Client: My target is a DUF4296 domain-containing protein from Cytophagales: MKKLKLIIPIVIFLVSCGKNKLPEGILDEDKMVSVLIDIHIAEGLVSTLPINYDSSRTMYPMFENEVFRKHNVADSVFHRSLEYYLANPRIIDRIYARTIDSLNVIEKSGNTKETDDLPQ

The starting nanobody is: QWQLVESGGGLVQAGGSLRLSCTASGFTFKPLTMGWYRQTAGNEREWVALITIHGITLYADSVKGRFTISRDNAKNTVYLQMNSLKPEDTAVYYCTALILNRSGEWILYWGQGTPVTVSS

Computed backbone of the complex, before any changes:
Amino acid sequence: MKKLKLIIPIVIFLVSCGKNKLPEGILDEDKMVSVLIDIHIAEGLVSTLPINYDSSRTMYPMFENEVFRKHNVADSVFHRSLEYYLANPRIIDRIYARTIDSLNVIEKSGNTKETDDLPQ
Amino acid sequence: QWQLVESGGGLVQAGGSLRLSCTASGFTFKPLTMGWYRQTAGNEREWVALITIHGITLYADSVKGRFTISRDNAKNTVYLQMNSLKPEDTAVYYCTALILNRSGEWILYWGQGTPVTVSS
Repeated sequence: MKKLKLIIPIVIFLVSCGKNKLPEGILDEDKMVSVLIDIHIAEGLVSTLPINYDSSRTMYPMFENEVFRKHNVADSVFHRSLEYYLANPRIIDRIYARTIDSLNVIEKSGNTKETDDLPQ
Repeated sequence: QWQLVESGGGLVQAGGSLRLSCTASGFTFKPLTMGWYRQTAGNEREWVALITIHGITLYADSVKGRFTISRDNAKNTVYLQMNSLKPEDTAVYYCTALILNRSGEWILYWGQGTPVTVSS
């Protein structure tokens, strides 16, 4: 039984195929989208809630910290990753479009009818 | 027609517990955030606890460690477990739901309120 040397080169090649290597400490695009979905929800919530002035100054940072905690992402890693993607308009535009599309899918999964009536 | 239906309020002695629930029905879109406000006599409504569709939670400092918010996304129902209740927790508790509509507008909906009285 002498045939193992025919397999090793193919396995090594397949492992590295099909992916661009990101700089160390940069979130991949899928992770950026996942974080940005929750950031967008947090921004919408804080901008819409009736809260007093003192709460309005602290609520968004508190919410942002909970988003980063959920995703196991350091604040600095997220901001460095955002700066990295902002340097490439094509990539950041795609990330943003994916974020908005995902929010639309989440909402539609709950109901098929639209209501524009505002309570009270 | 949409509804937010609260239940679980009532009279309880200090140190006791209550569990509030609120079901969202008839909405075209699944609520991206649900939560609770409360209003004491002579004061403005204040936020108590909030939870996103992805389970990110936020608590007002006055209730942190005593109250726990949770939600069942399949039932569009939010819960508030209220432990170690104090007379200062006496208020009308309002359920809220935050919707992002098809026009990209954030809309906040309110329940009718459920009274909670904590006797000394």

How does it sit?

Consultant: The poses and binding effects here all come from computation rather than measurement, and numbering is sequential along each chain. The site is mostly helical. In CDR2, Ile56 and Leu58 rest around target Phe63, while His54 hydrogen-bonds to target Asp38. CDR1 reaches target Glu107 and Gly110. CDR3 also touches Glu107 and, with the framework, covers target Leu45, Thr48, Leu49 and Pro50.

Client: Is Leu32Tyr with Leu108Gln and Tyr109Trp harmful or helpful to the complex?

Consultant: Very harmful, in the prediction. Tyr32 gains a hydrogen bond to the backbone of target Leu103, but Gln108 gives up leucine's packing on target Pro50. Position 109 has no steady contact either way. Lost hydrophobic cover may matter, though this round isolates no substitution.

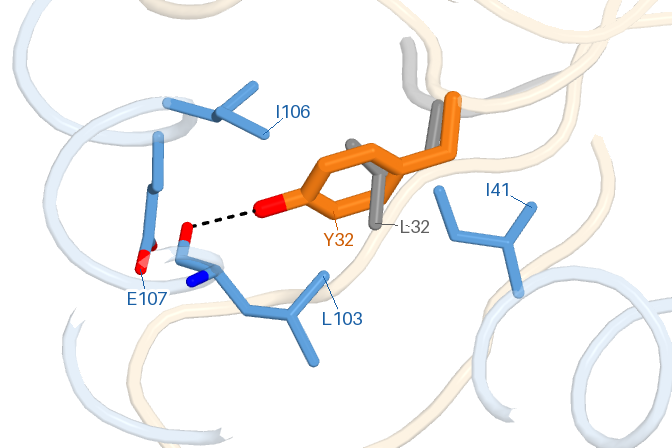
Leu32Tyr, with the old side chain gray, the new one orange, and target Ile41, Leu103 and Ile106 blue. In every panel, a dashed line is a polar contact in that particular model; the text follows the consensus of the predictions, so the two can differ.

Client: If a Lys30Arg, His54Asn, Leu100Arg variant were made, would it lose grip?

Consultant: No, its predicted grip tightens, and it becomes the parent, the design that further substitutions build on. Where Leu100 merely lay against target Glu107, Arg100 forms a salt bridge and also hydrogen-bonds to target Asn104. Arg30 bonds backbone to backbone with the same glutamate. Asn54 keeps the bond to target Asp38 and adds one from its backbone to target Lys70. Together they probably suit these polar residues better.

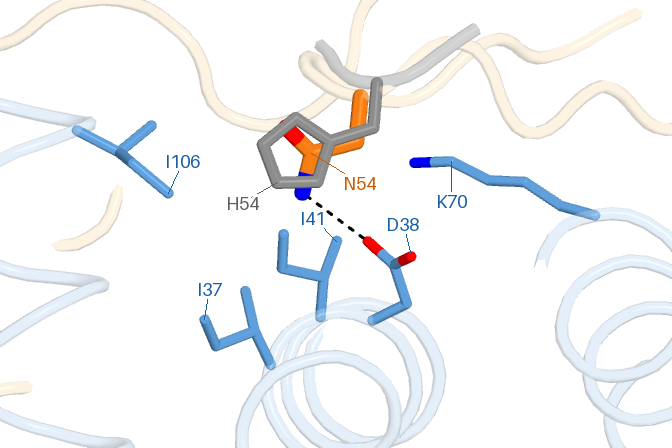
His54Asn beside target Asp38 and Lys70.

Client: Do Arg30Pro, Leu32Asp, Leu58Phe and Leu108Gln render the binder less effective?

Consultant: Yes, far less effective, as modelled. The pose shifts, Pro30 lacks the backbone bond to target Glu107, and Asp32 and Gln108 surrender packing on target Leu103, Leu49 and Pro50. Phe58 does reach target Leu45. Proline's constrained backbone and the loss of hydrophobic contacts are both plausible costs.

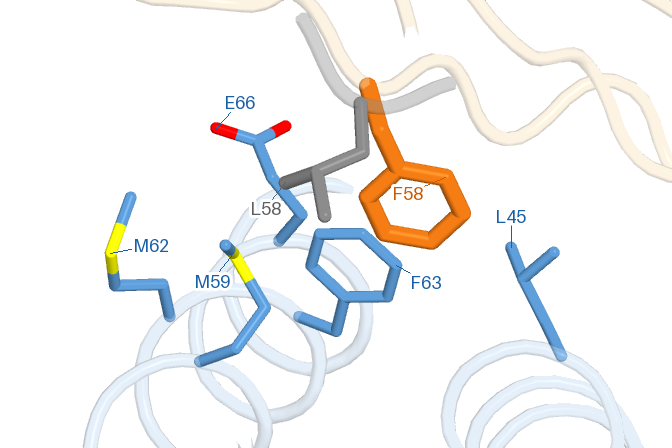
Leu58Phe among target Leu45, Met62, Phe63 and Glu66.

Client: Would Thr28Gln, Arg30Phe, Ile53Gln and Leu58Trp harm or help?

Consultant: They are predicted to harm it greatly. In a shifted pose, Trp58 hydrogen-bonds to the backbone of target Phe63, but Phe30 leaves target Glu107 and Gln53 leaves target Ile106. Gln28 only grazes the surface. The losses seem to outweigh the new bond.

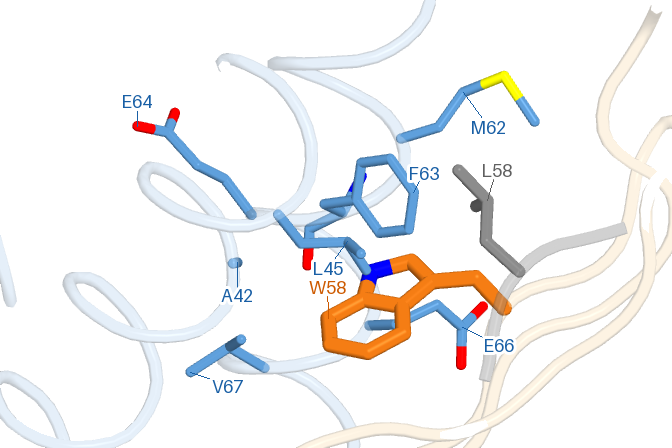
Leu58Trp with target Met62, Phe63 and Glu66.

Client: Would the binder lose grip with Leu50Phe, Ile53Arg, Ile56Leu and Arg100Gly?

Consultant: Yes, its grip is expected to loosen sharply. No reliable pose emerges, so the new contacts are unknown. Glycine cannot keep the salt bridge to target Glu107, and three hydrophobic CDR2 contacts change at once.

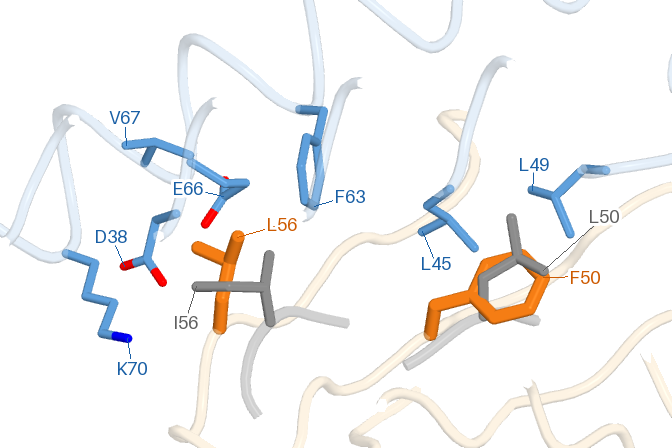
Ile56Leu and Leu50Phe with target Asp38, Leu45, Leu49 and Phe63.

Client: Does Arg30Met alone make it less effective?

Consultant: Yes, much less, by prediction. Arg30 lies against target Glu107 and shares a backbone bond with it, whereas the methionine variant cannot be placed with confidence. A polar side chain may suit this acidic neighbor better, although the bond itself doesn't require arginine.

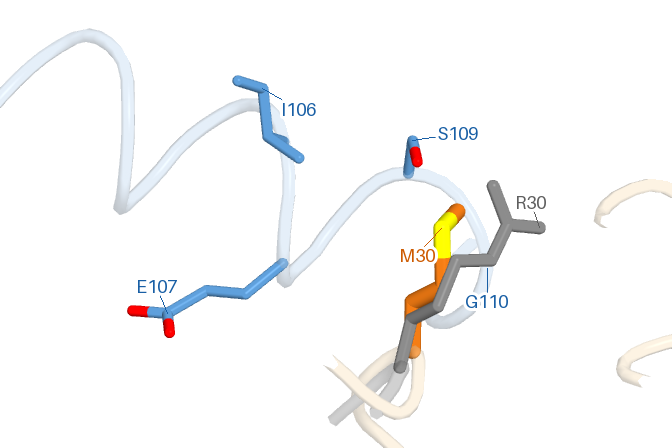
Arg30Met laid onto the parent's pose, near target Glu107 and Gly110.

Client: Are Arg30Gln, Leu50Ile, Asn54Leu and Arg100Gln harmful or helpful?

Consultant: Neither; the computed effect is roughly neutral, and the parent stays. Gln30 preserves the backbone bond to target Glu107, so charge there seems dispensable. Leu54 trades the bond to target Asp38 for packing on Ile106, Gln100 bonds to target His40 instead of Asn104 and Glu107, and Ile50 exchanges target Leu49 for Met59. These trades may balance.

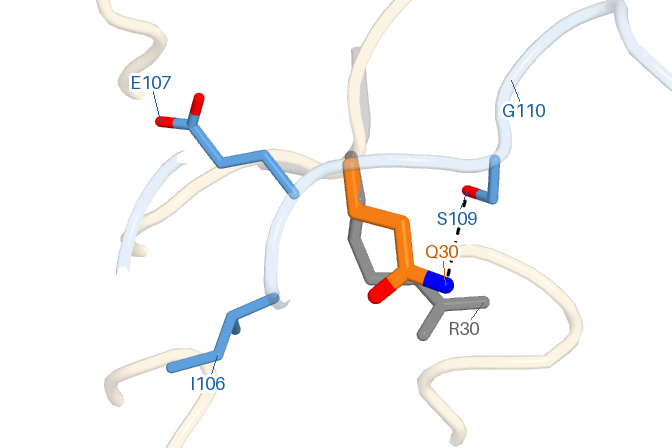
Arg30Gln near target Ile106 and Glu107.

Client: If the Ile53Tyr variant were made, would it lose grip?

Consultant: No, its modelled grip stays about the same, and Ile53 is retained. Either side chain rests on target Ile106, so the ring appears to add little here. Binder Leu50 also loses touch with target Leu49.

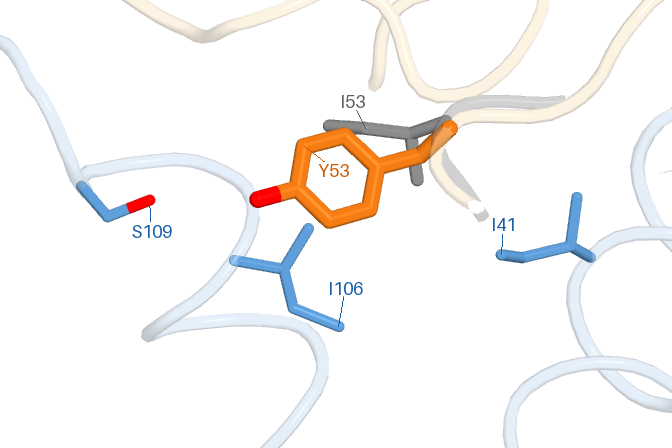
Ile53Tyr with target Ile41, Ile106 and Ser109.

Client: Does Phe29Ser render the binder less effective?

Consultant: No, it is predicted to be more effective, and this becomes the parent. Ser29 still touches target Glu107 but releases Lys108. Elsewhere, binder Leu32 gains target Ile41 and binder Glu44 bonds to target Asn52, while binder Tyr37 leaves target Pro50. Removing the bulky ring may let the binder settle differently; serine's own contacts don't explain the gain.

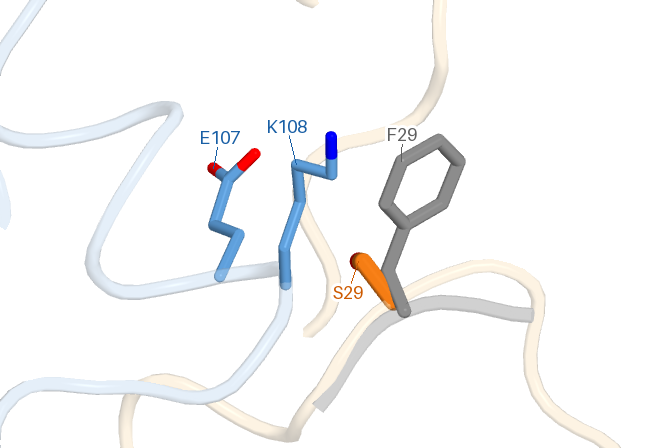
Phe29Ser beside target Glu107 and Lys108.

Client: Do Ser29Tyr, Arg30Ile, Thr33Val and Arg100Leu harm or help the complex?

Consultant: They harm it, in the prediction. The pose moves, Ile30 loses the backbone bond to target Glu107, and Leu100 cannot replace the salt bridge or the bond to target Asn104. Contacts at binder positions 29 and 33 hardly change, so the lost polar pairing is the likelier cause.

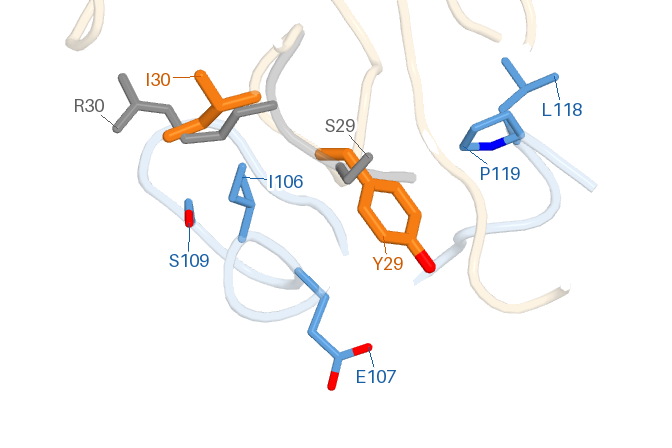
Arg30Ile and Ser29Tyr near target Ile106 and Glu107, with the old binder laid onto the new pose.

Client: Would Leu32Tyr, Ile56Met and Tyr59Leu cost it grip?

Consultant: Yes, its computed grip loosens greatly. The binder adopts a different pose, with Tyr32 bonding to target Ser47 and Met56 lying on target His79. Ile56's seat among target Asp38, Phe63, Val67 and Lys70 is abandoned, probably a bigger loss than Tyr59's faint contact.

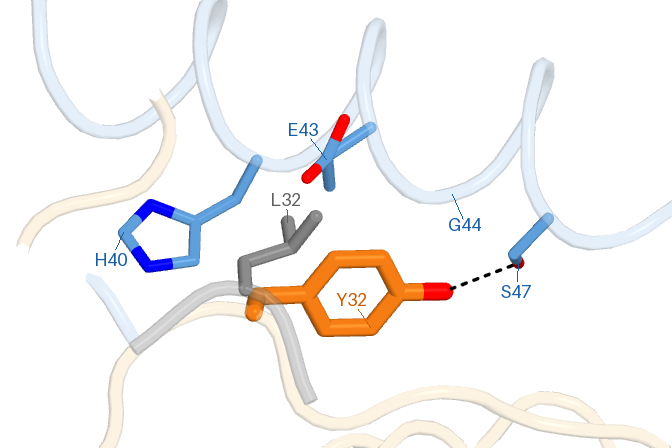
Leu32Tyr near target His40, Glu43 and Ser47, with the old binder laid onto the new pose.

Client: Is it less effective with Leu50Arg, Ile56Tyr and Tyr59Gly?

Consultant: Yes, predicted binding is far weaker. Without a dependable pose, I can only infer why. Arginine brings charge where Leu50 meets hydrophobic target Met59 and Phe63, tyrosine may overfill Ile56's seat, and glycine may slacken CDR2.

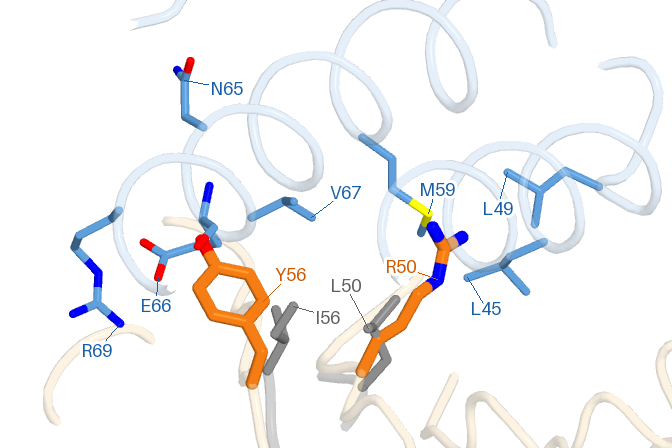
Ile56Tyr and Leu50Arg laid onto the parent's pose, near target Leu45, Met59, Glu66 and Val67.

Client: Is Leu58Trp by itself harmful or helpful?

Consultant: Very harmful, as modelled. Trp58 reaches target Ala42 and Leu45 and bonds to the Phe63 backbone. However, binder Leu50 loses target Met59, binder Thr52 loses target Phe63, and binder Glu44 loses target Asn52. The larger ring seems to win contacts at other residues' expense in this parent.

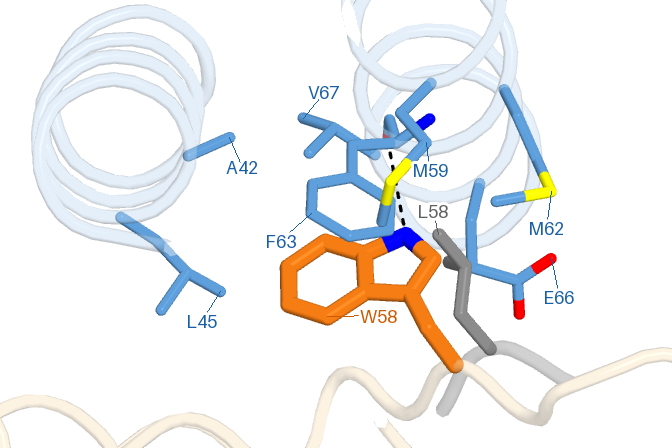
Leu58Trp among target Ala42, Leu45, Met59 and Phe63.

Client: Would Ile53Tyr loosen the grip now that the parent carries Ser29?

Consultant: Yes, it is expected to loosen a great deal. Tyr53 still meets target Ile106, but other contacts rearrange: binder Tyr37 regains target Pro50, while contacts with target Gly44, Asn52 and Met62 disappear. That doesn't clearly explain so large a drop. Since the same substitution is neutral alongside Phe29, context evidently matters.

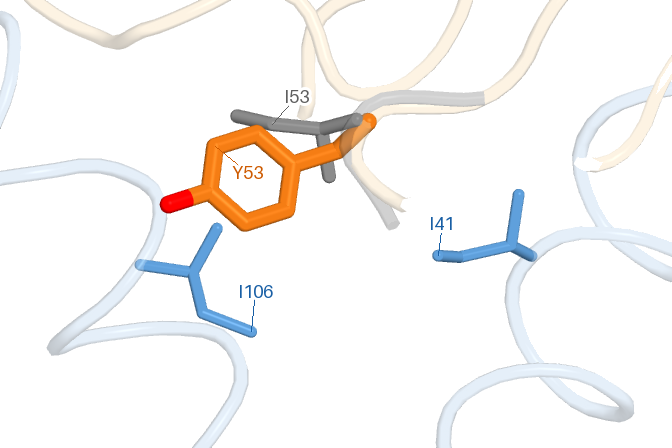
Ile53Tyr beside target Ile41 and Ile106.

Client: Do Thr33Ala, Ile53Tyr, Leu58Trp and Leu98Asn together make the binder less effective?

Consultant: No, more effective by prediction, and this is the new parent. In a shifted pose, Tyr53 spans target Ile41 and Ile106. Trp58 packs among target Ala42, Leu45, Phe63, Glu66 and Val67, bonding to the Phe63 backbone. Ala33 settles on target Leu45, and Asn98 hydrogen-bonds to target Thr48. Each aromatic alone hurts the same parent, so perhaps the smaller Ala33 and polar Asn98 allow a pose that fits both. This round cannot apportion the credit.

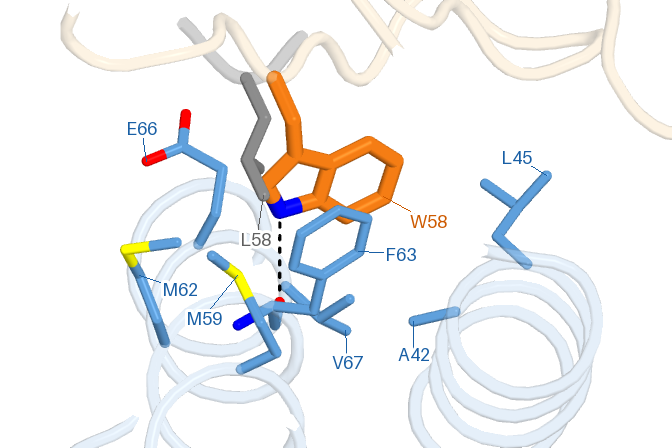
Leu58Trp with target Ala42, Leu45, Phe63, Glu66 and Val67.

Client: Is reverting with Tyr53Ile, Trp58Leu and Arg100Leu harmful or helpful?

Consultant: Harmful, the predictions say. The pose shifts, Ile53 doesn't reach target Ile41, Leu58 covers less and cannot make tryptophan's hydrogen bond, and Leu100 only brushes target Glu107. Lost packing and the lost salt bridge may both contribute.

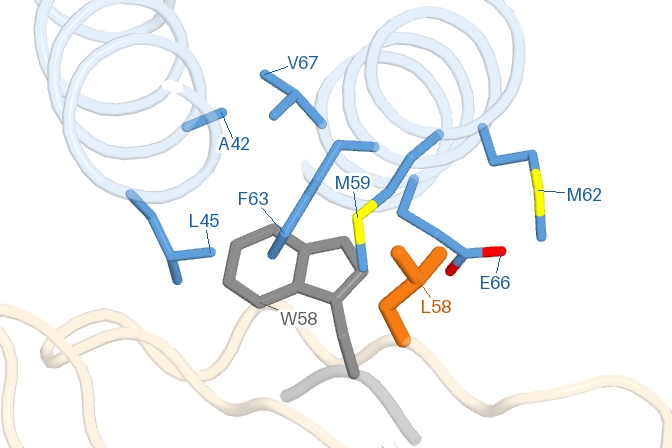
Trp58Leu among target Leu45, Met62 and Phe63.

Client: Would a variant combining Leu32His with Tyr53Ile, Trp58Leu and Arg100Leu lose grip?

Consultant: Yes, its predicted grip is looser than the parent's. His32 adds a bond to the backbone of target Leu103, but the pose shifts, the aromatics' extra contacts go, and target Glu107 loses both the salt bridge and its contact with binder Arg30. The new bond apparently cannot compensate.

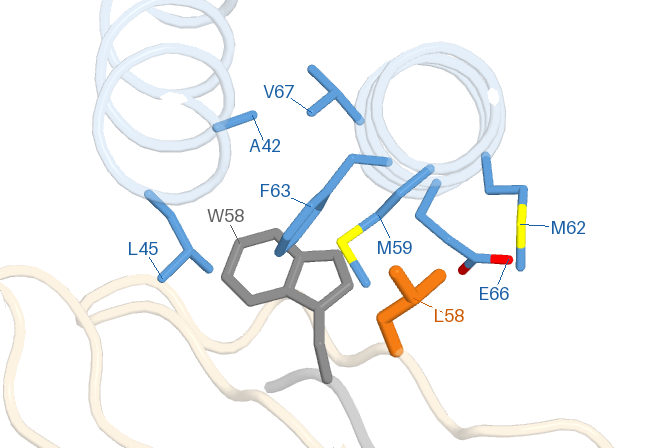
Trp58Leu beside target Met59, Met62 and Phe63.

Client: Which design comes out best overall?

Consultant: The one carrying Phe29Ser, Lys30Arg, Thr33Ala, Ile53Tyr, His54Asn, Leu58Trp, Leu98Asn and Leu100Arg, predicted to bind far better than the start: QWQLVESGGGLVQAGGSLRLSCTASGFTSRPLAMGWYRQTAGNEREWVALITYNGITWYADSVKGRFTISRDNAKNTVYLQMNSLKPEDTAVYYCTANIRNRSGEWILYWGQGTPVTVSS

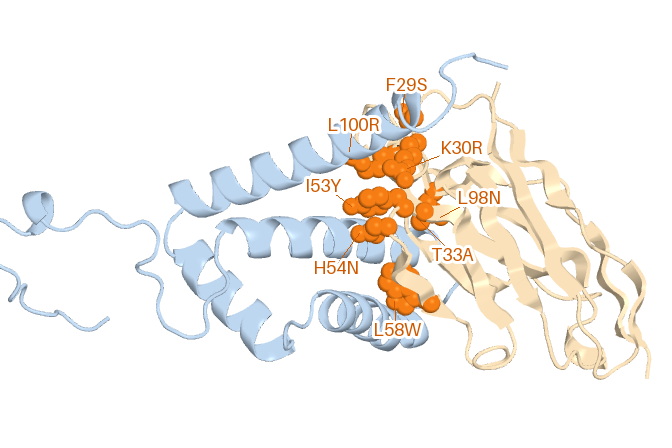
The whole final complex, target pale blue and binder pale orange, with side chains that differ from the start as orange spheres.

Client: So what does this target want from a binder?

Consultant: The predictions favor a hydrophobic center with polar partners around it. Binder Leu32 and Tyr53 cover target Ile41 and Ile106, binder Trp47, Leu50 and Trp58 gather around target Phe63, and binder Ile56 sits by target Val67. Tyr53 and Trp58 are favored as a set with small Ala33 and polar Asn98; neither helps alone.

For the polar contacts, they favor Arg30 and Arg100 at target Glu107 and Asn54 at target Asp38, although glutamines at 30 and 100 with Leu54 are tolerated in one combination.

They disfavor nonpolar residues at binder position 30. Replacing Leu32, Ile56 or Leu108, putting charge at 50 or returning leucine to 100 also looks unfavorable, though that evidence comes only from combined substitutions. Avoid adding bulk just to gain contacts, and judge each substitution in the parent that will carry it.